# Mutating a nanobody against GlnR

The target is the bacterial HTH-type transcriptional regulator GlnR: MSLSKITAHMVKIDPDMPLYSIGVVEDILGIPQRILRTYEEKGVIRPSRSDTNRRLYSQTDLSKIQYVHYLTHIKKVNLSGVKEIFDLLGKIPAEAREIILAESEQEIQALSEEKKKILHEGAEDIEKEILTK

The starting nanobody, numbered sequentially rather than by an antibody scheme: QVQLVESGGGLVQAGGSLRLSCAASRSSFISFIMGWYRQAPGKQRELVADIFLFGITNYADSVKGRFTIARDNAKNTAYLQMNSLKPEDTAVYYCNAPSWFDPDRQLWGQGTQVTVSS

In silico complex, binder last:
Amino acid sequence: MSLSKITAHMVKIDPDMPLYSIGVVEDILGIPQRILRTYEEKGVIRPSRSDTNRRLYSQTDLSKIQYVHYLTHIKKVNLSGVKEIFDLLGKIPAEAREIILAESEQEIQALSEEKKKILHEGAEDIEKEILTK
Amino acid sequence: QVQLVESGGGLVQAGGSLRLSCAASRSSFISFIMGWYRQAPGKQRELVADIFLFGITNYADSVKGRFTIARDNAKNTAYLQMNSLKPEDTAVYYCNAPSWFDPDRQLWGQGTQVTVSS
């Protein structure tokens, strides 16, 4: 184990550390808080909770949220389908998973400016069709 | 298997500039987020800046307006442009690319030293 885990006053910042409140996530990603709550309610994102029971998201959570939002808003996959995709990803070797996720990121980066706006701002009509199922 | 390699650190006078680079060693590496963290002696490692897919950025308050993060997706490289450097910016700077599905595969570079003299 690294020395950083031995000393109590030298906390290593790690991407899984819960850092962001739901309002900050909304500001960073442009995803409305109601959609972020739906992702939790449907079990696709599981943020940590503070001592006062407020949602706290990590950098890893934010990366996952971006992928979920792409699947729902660009690929039109409903949340049940997102859960099945995640289940299948969990059953393949990590190297294959890296390739699949890398291909998805390349597709996302190649999106038109119109579709990038959908990912950043959300689309109410798509949300009603995709998130109600 | 995949390594992040930081470069561009060094010694610079206060008010000066440096540009850090972080490159992934393999073309199969992809992350929706690339970030820079720093750790000064005796202090906790802190987030400096993140860049998300589509160029969304996030900065620590202490560096806003002075530092700019960018990524070149064709080169799979992140950059940190550091202007108006202050002695309190002295730290080891680490590049990071979180793995949201495989937490055991988190990627950190070895770090690059930035020293700002008064």

All structures and outcomes here are computed predictions, and none has been tested experimentally.

## F52R, L53I, D102T and R105K

Problem: In the nanobody's CDR2, F52 rests against target I28, L29 and L62, and L53 against target E105 and I108. In CDR3, D102 and R105 form salt bridges with target R97 and E98. What happens when all four change together?

Solution: The mutant is expected to reduce affinity, and the model cannot place it reliably. A charge facing a hydrophobic patch or the loss of D102's acid could be responsible, but neither is isolated.

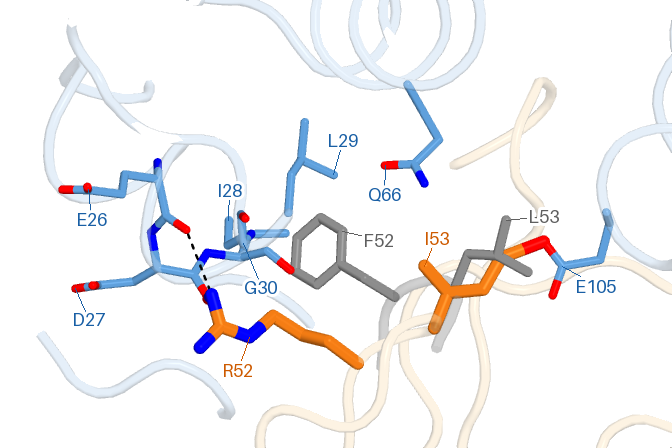
F52R and L53I near target I28, L29, Q66 and E105, with old side chains in gray, new ones in orange and target residues in blue. Throughout, dashed lines are the polar contacts of just the one model drawn; some don't hold up in repeat predictions, and the text doesn't count them.

## L53D

Problem: The nanobody's L53 lies against target E105 and I108. How does aspartate fare there?

Solution: L53D comes out behind in the prediction, with no dependable binding mode. Aspartate probably gives up nonpolar contact while bringing a negative charge close to the target's glutamate.

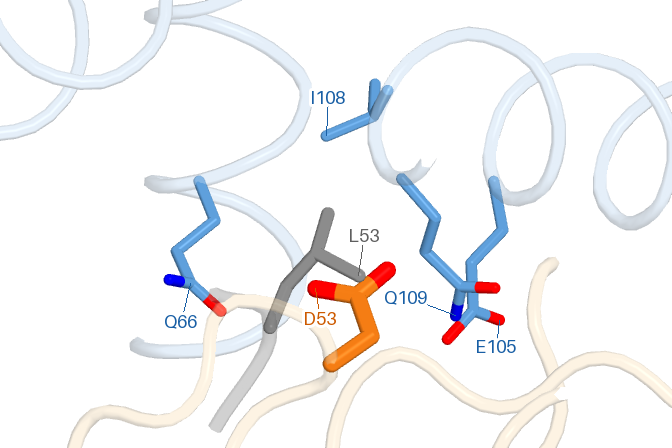
L53D laid onto the parent's pose, near target Q66, E105, I108 and Q109.

## F52A

Problem: The nanobody's F52 covers target I28, L29 and L62. What does trimming it to alanine do?

Solution: Predicted affinity falls, and the pose becomes uncertain. A methyl group is likely too small to cover the hydrophobic patch that the ring reaches.

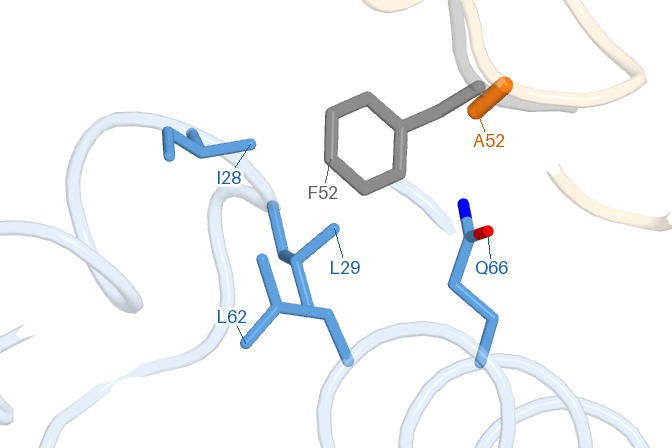
F52A on the parent's pose, with target I28, L29, L62 and Q66.

## I30S

Problem: In CDR1, I30 leans on target E105. How does a small polar serine compare?

Solution: I30S is expected to enhance affinity and becomes the parent. S30 hydrogen-bonds to target E105 and touches A102. The backbone of binder S31 loses its bond to E105, while those of F32 and L53 gain bonds to target Q66. A hydroxyl plausibly suits the neighboring carboxylate better than a hydrocarbon does.

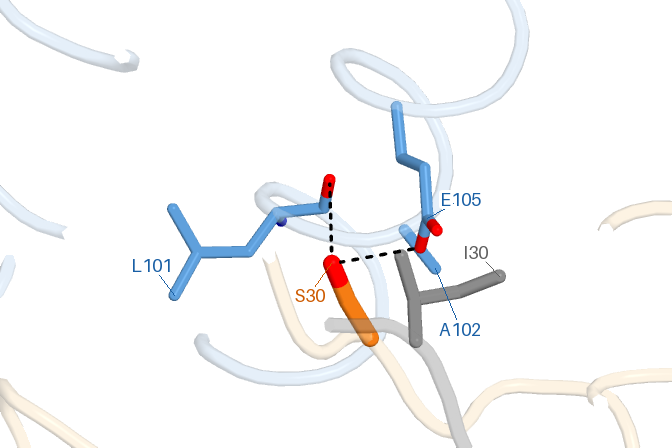
I30S beside target L101, A102 and E105.

## F29T

Problem: F29, also in CDR1, makes no consistent contact with the target. Does threonine change anything?

Solution: Predicted affinity is about the same, so the parent stays. T29 only grazes target E98, L101, A102 and E105. Binder S30 loses its bond to E105 while F32 gains a backbone bond to target S63, so the changes may cancel.

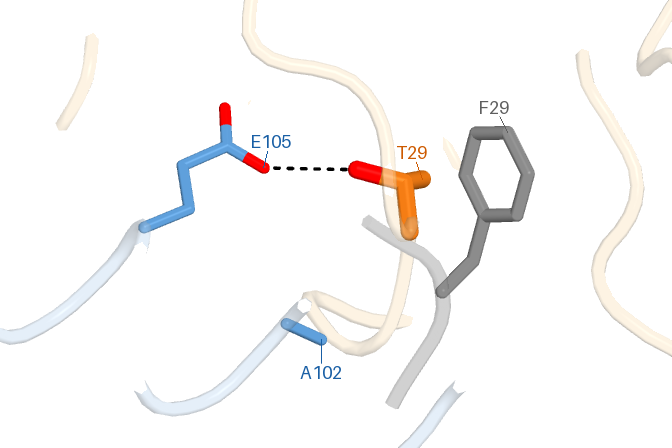
F29T near target A102 and E105.

## P98I

Problem: The CDR3 residue P98 touches target P15 and Q59. What follows from swapping it for isoleucine?

Solution: This mutant comes out ahead in the prediction and is carried forward. I98 keeps only the P15 contact, and the pose shifts. Binder S31 now meets target L101 and F32 meets E98, although S30 loses its hydrogen bond to E105. Removing proline's backbone constraint may let the loop settle differently.

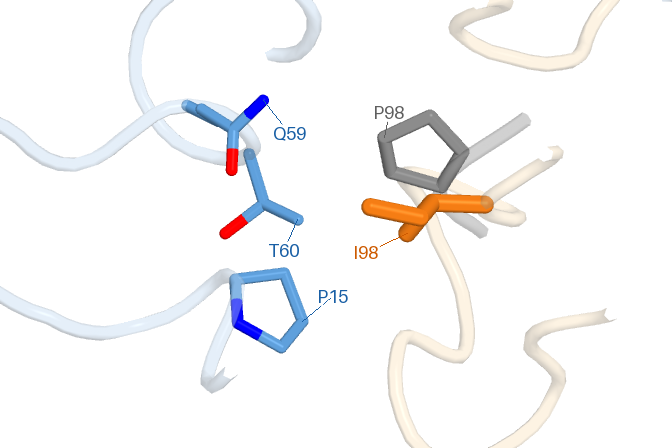
P98I with target P15, Q59 and T60.

## I33N

Problem: In CDR1, I33 sits against target Q59, T60 and S63. How does asparagine do among these polar residues?

Solution: The mutation is expected to reduce affinity. N33 hydrogen-bonds to target S63 but gives up the other contacts, and framework Y37 loses its bond to target Q59. In this parent, the new bond apparently does not repay the lost packing.

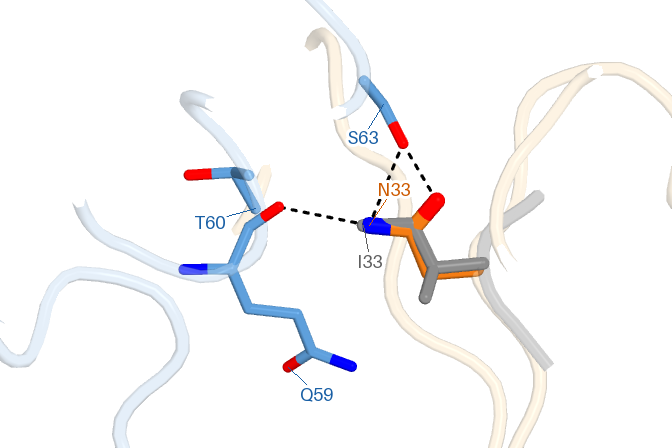
I33N facing target Q59, T60 and S63.

## F52W and F54E

Problem: The nanobody's F52 now contacts target Q59 and L62. Its CDR2 neighbor F54 lies along target Q66, Y70, E105 and I108, with a backbone bond to E105. What do a larger ring and an acid do here?

Solution: The pair comes out far behind in the prediction, without a trustworthy pose. Tryptophan may crowd its site, and glutamate may be repelled by target E105, but their effects cannot be separated.

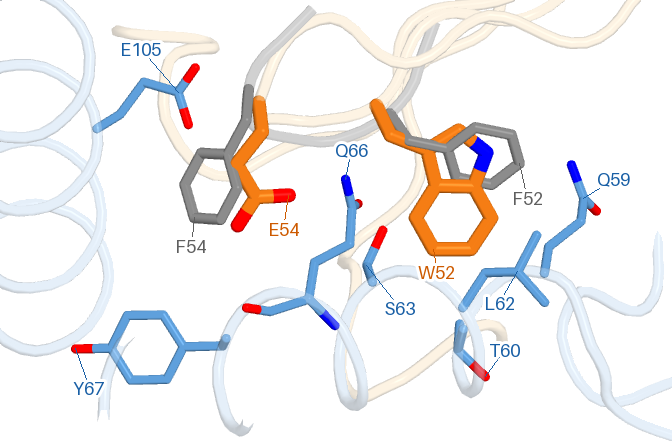
F52W and F54E laid onto the parent's pose, near target Q59, L62, Q66, Y67 and E105.

## D102W

Problem: The nanobody's D102 forms a salt bridge with target R97. What if tryptophan takes its place?

Solution: Affinity is predicted to drop. The pose shifts, the salt bridge disappears, and W102 merely brushes target E98. The ring seems to find no surface that compensates for the charge pair.

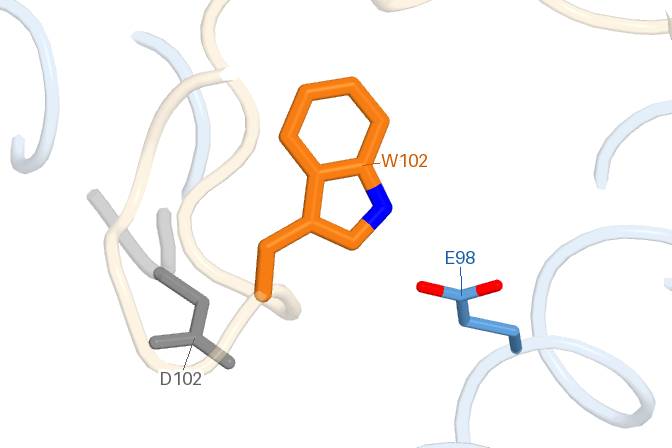
D102W near target E98, with the parent laid onto the new pose.

## F101W and D102E

Problem: In CDR3, F101 nestles against target L89, G90 and R97, while D102 pairs with R97. How does enlarging both play out?

Solution: The double mutant is expected to enhance affinity and becomes the parent. E102 preserves the salt bridge, and W101 adds target F86 to the old contacts, though binder W100 loses it. Framework R45 and Y94 also reach target M10. Keeping both the aromatic and the acidic character probably helps, but neither mutation can be credited alone.

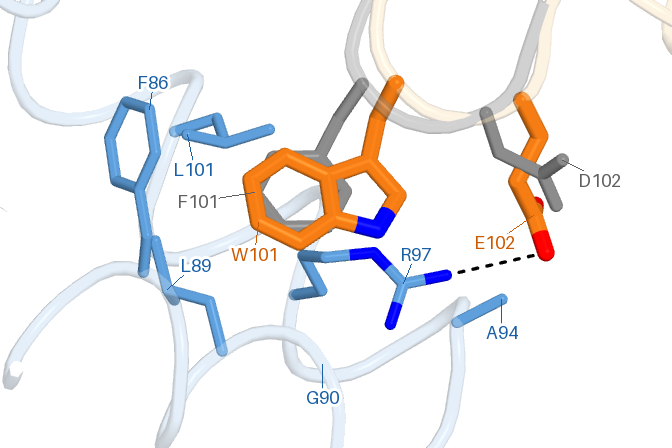
F101W and D102E among target F86, L89, G90, A94, R97 and L101.

## I33N in the new parent

Problem: The nanobody's I33 now touches target Q59 and S63. What does asparagine do in this background?

Solution: The mutant falls far behind in the prediction. N33 again bonds only to target S63. Binder S30 and S31 gain backbone bonds to target E98, but the framework contacts with M10 vanish. Lost packing may again be the cost, though the contacts do not explain the size of the drop.

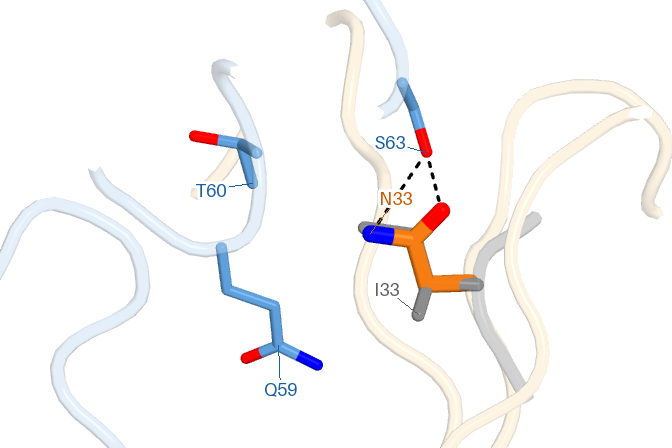
I33N alongside target Q59, T60 and S63.

## S28I, I33N, W101F and Q106N

Problem: In CDR1, S28 grazes target A102 and I33 touches target Q59 and S63. In CDR3, W101 contacts target F86, L89, G90 and R97, and Q106 bonds to the backbone of target I13. How do these four mutations combine?

Solution: Together they come out ahead in the prediction, giving a new parent. Binder I28 has no lasting contact, F101 keeps the tryptophan's partners, and N106 hydrogen-bonds to target D14. N33 now bonds to both the backbone and side chain of target Q59, as well as to S63. This fuller network may explain why asparagine is tolerated here after losing on its own, but no single mutation can claim the gain.

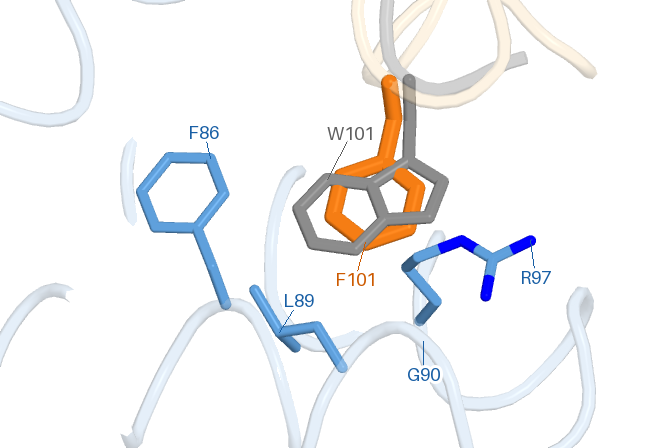
W101F against target F86, L89, G90 and R97.

## S99N

Problem: S99 in CDR3 makes only glancing contact with target T60. What does asparagine bring?

Solution: S99N is expected to reduce affinity sharply. N99 hydrogen-bonds to target E98, but the pose shifts, and framework Y37 and R45 leave target M17, P18 and D16 for I13. The larger side chain may gain its bond at the expense of the overall fit.

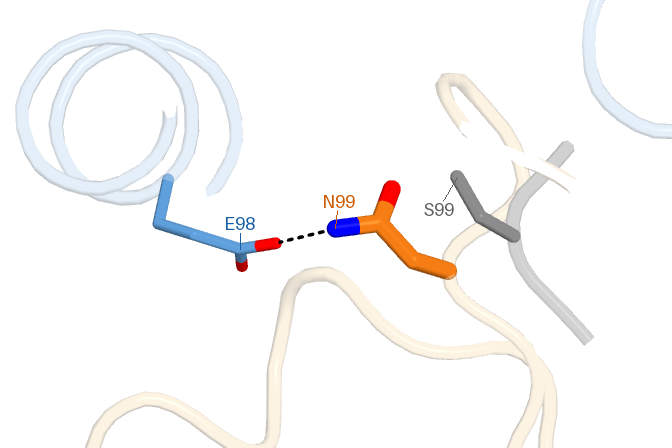
S99N near target E98.

## I28F, F54R, T57W and F101D

Problem: The nanobody's I28 has no stable contact, and T57 in CDR2 just skims the target's I28. Binder F54 lies on target Q66, Y70, S104, E105 and I108, and F101 on target F86, L89, G90 and R97. What is the effect of replacing all four?

Solution: Predicted affinity drops steeply, and no convincing pose emerges. Putting charges in place of two well-packed rings is a likely cause, although the mutations are not tested separately.

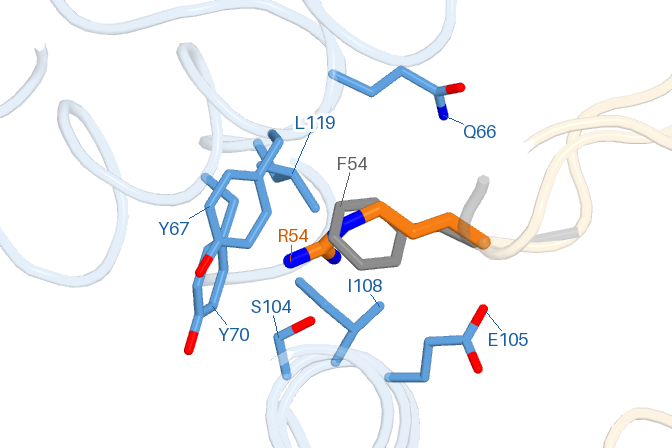
F54R on the parent's pose, near target Q66, Y67, Y70, S104, E105 and I108.

## N33E

Problem: The nanobody's N33 hydrogen-bonds to target Q59 and S63. How does glutamate compare?

Solution: N33E comes out far behind in the prediction. Only the S63 bond survives, the pose shifts, and the framework loses contacts with target D16, M17 and P18. Glutamate is longer and lacks the amide's hydrogen-bond donor, so it probably cannot rebuild the network around Q59.

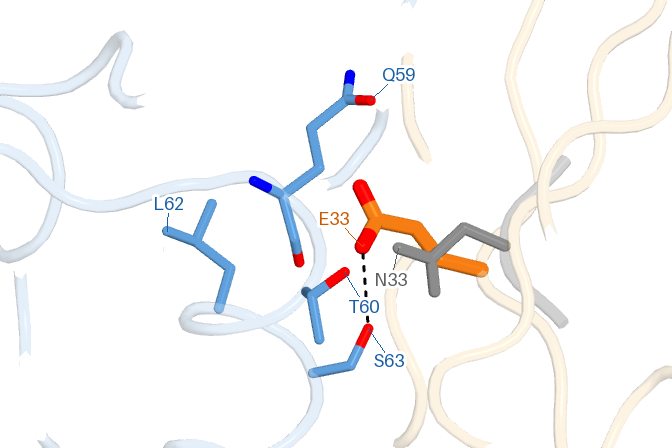
N33E with target Q59, T60, L62 and S63.

## The final design

The best design carries S28I, I30S, I33N, P98I, D102E and Q106N, with position 101 back to phenylalanine. It comes out far ahead of the starting nanobody in the prediction, with a confidently modelled interface.

Its sequence is: QVQLVESGGGLVQAGGSLRLSCAASRSIFSSFNMGWYRQAPGKQRELVADIFLFGITNYADSVKGRFTIARDNAKNTAYLQMNSLKPEDTAVYYCNAISWFEPDRNLWGQGTQVTVSS

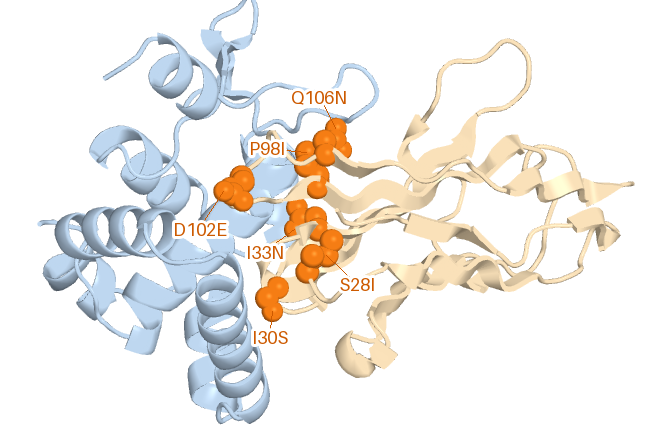
The final complex, with the target in pale blue, the nanobody in pale orange and side chains that differ from the start as orange spheres.

## What GlnR wants from a binder

The predictions favor a core of hydrophobic side chains. In CDR2, F52 covers target I28 and L62, L53 meets Y67, and F54 lies against Y70 and I108. In CDR3, W100 reaches target K64, Y67, F86 and L101, while F101 covers F86, L89 and G90. Both phenylalanine and tryptophan appear at 101 in improved designs, and isoleucine is favored over proline at 98.

Around this core, the predictions favor well-matched polar groups: serine at binder position 30 near target E105, D50 bonding to target Y20 and Q59, and an acid at 102 for target R97. Asparagine at 33 appears in an improved design only with accompanying mutations, where it engages both target Q59 and S63.

They disfavor shrinking the binder's F52, placing an acid at 53 or 33, trading the acid at 102 for tryptophan, and enlarging S99 to asparagine. Charges at 52, 54 and 101 also look risky, though they are only tried in combinations. A new hydrogen bond counts for little in these models when the surrounding fit is lost.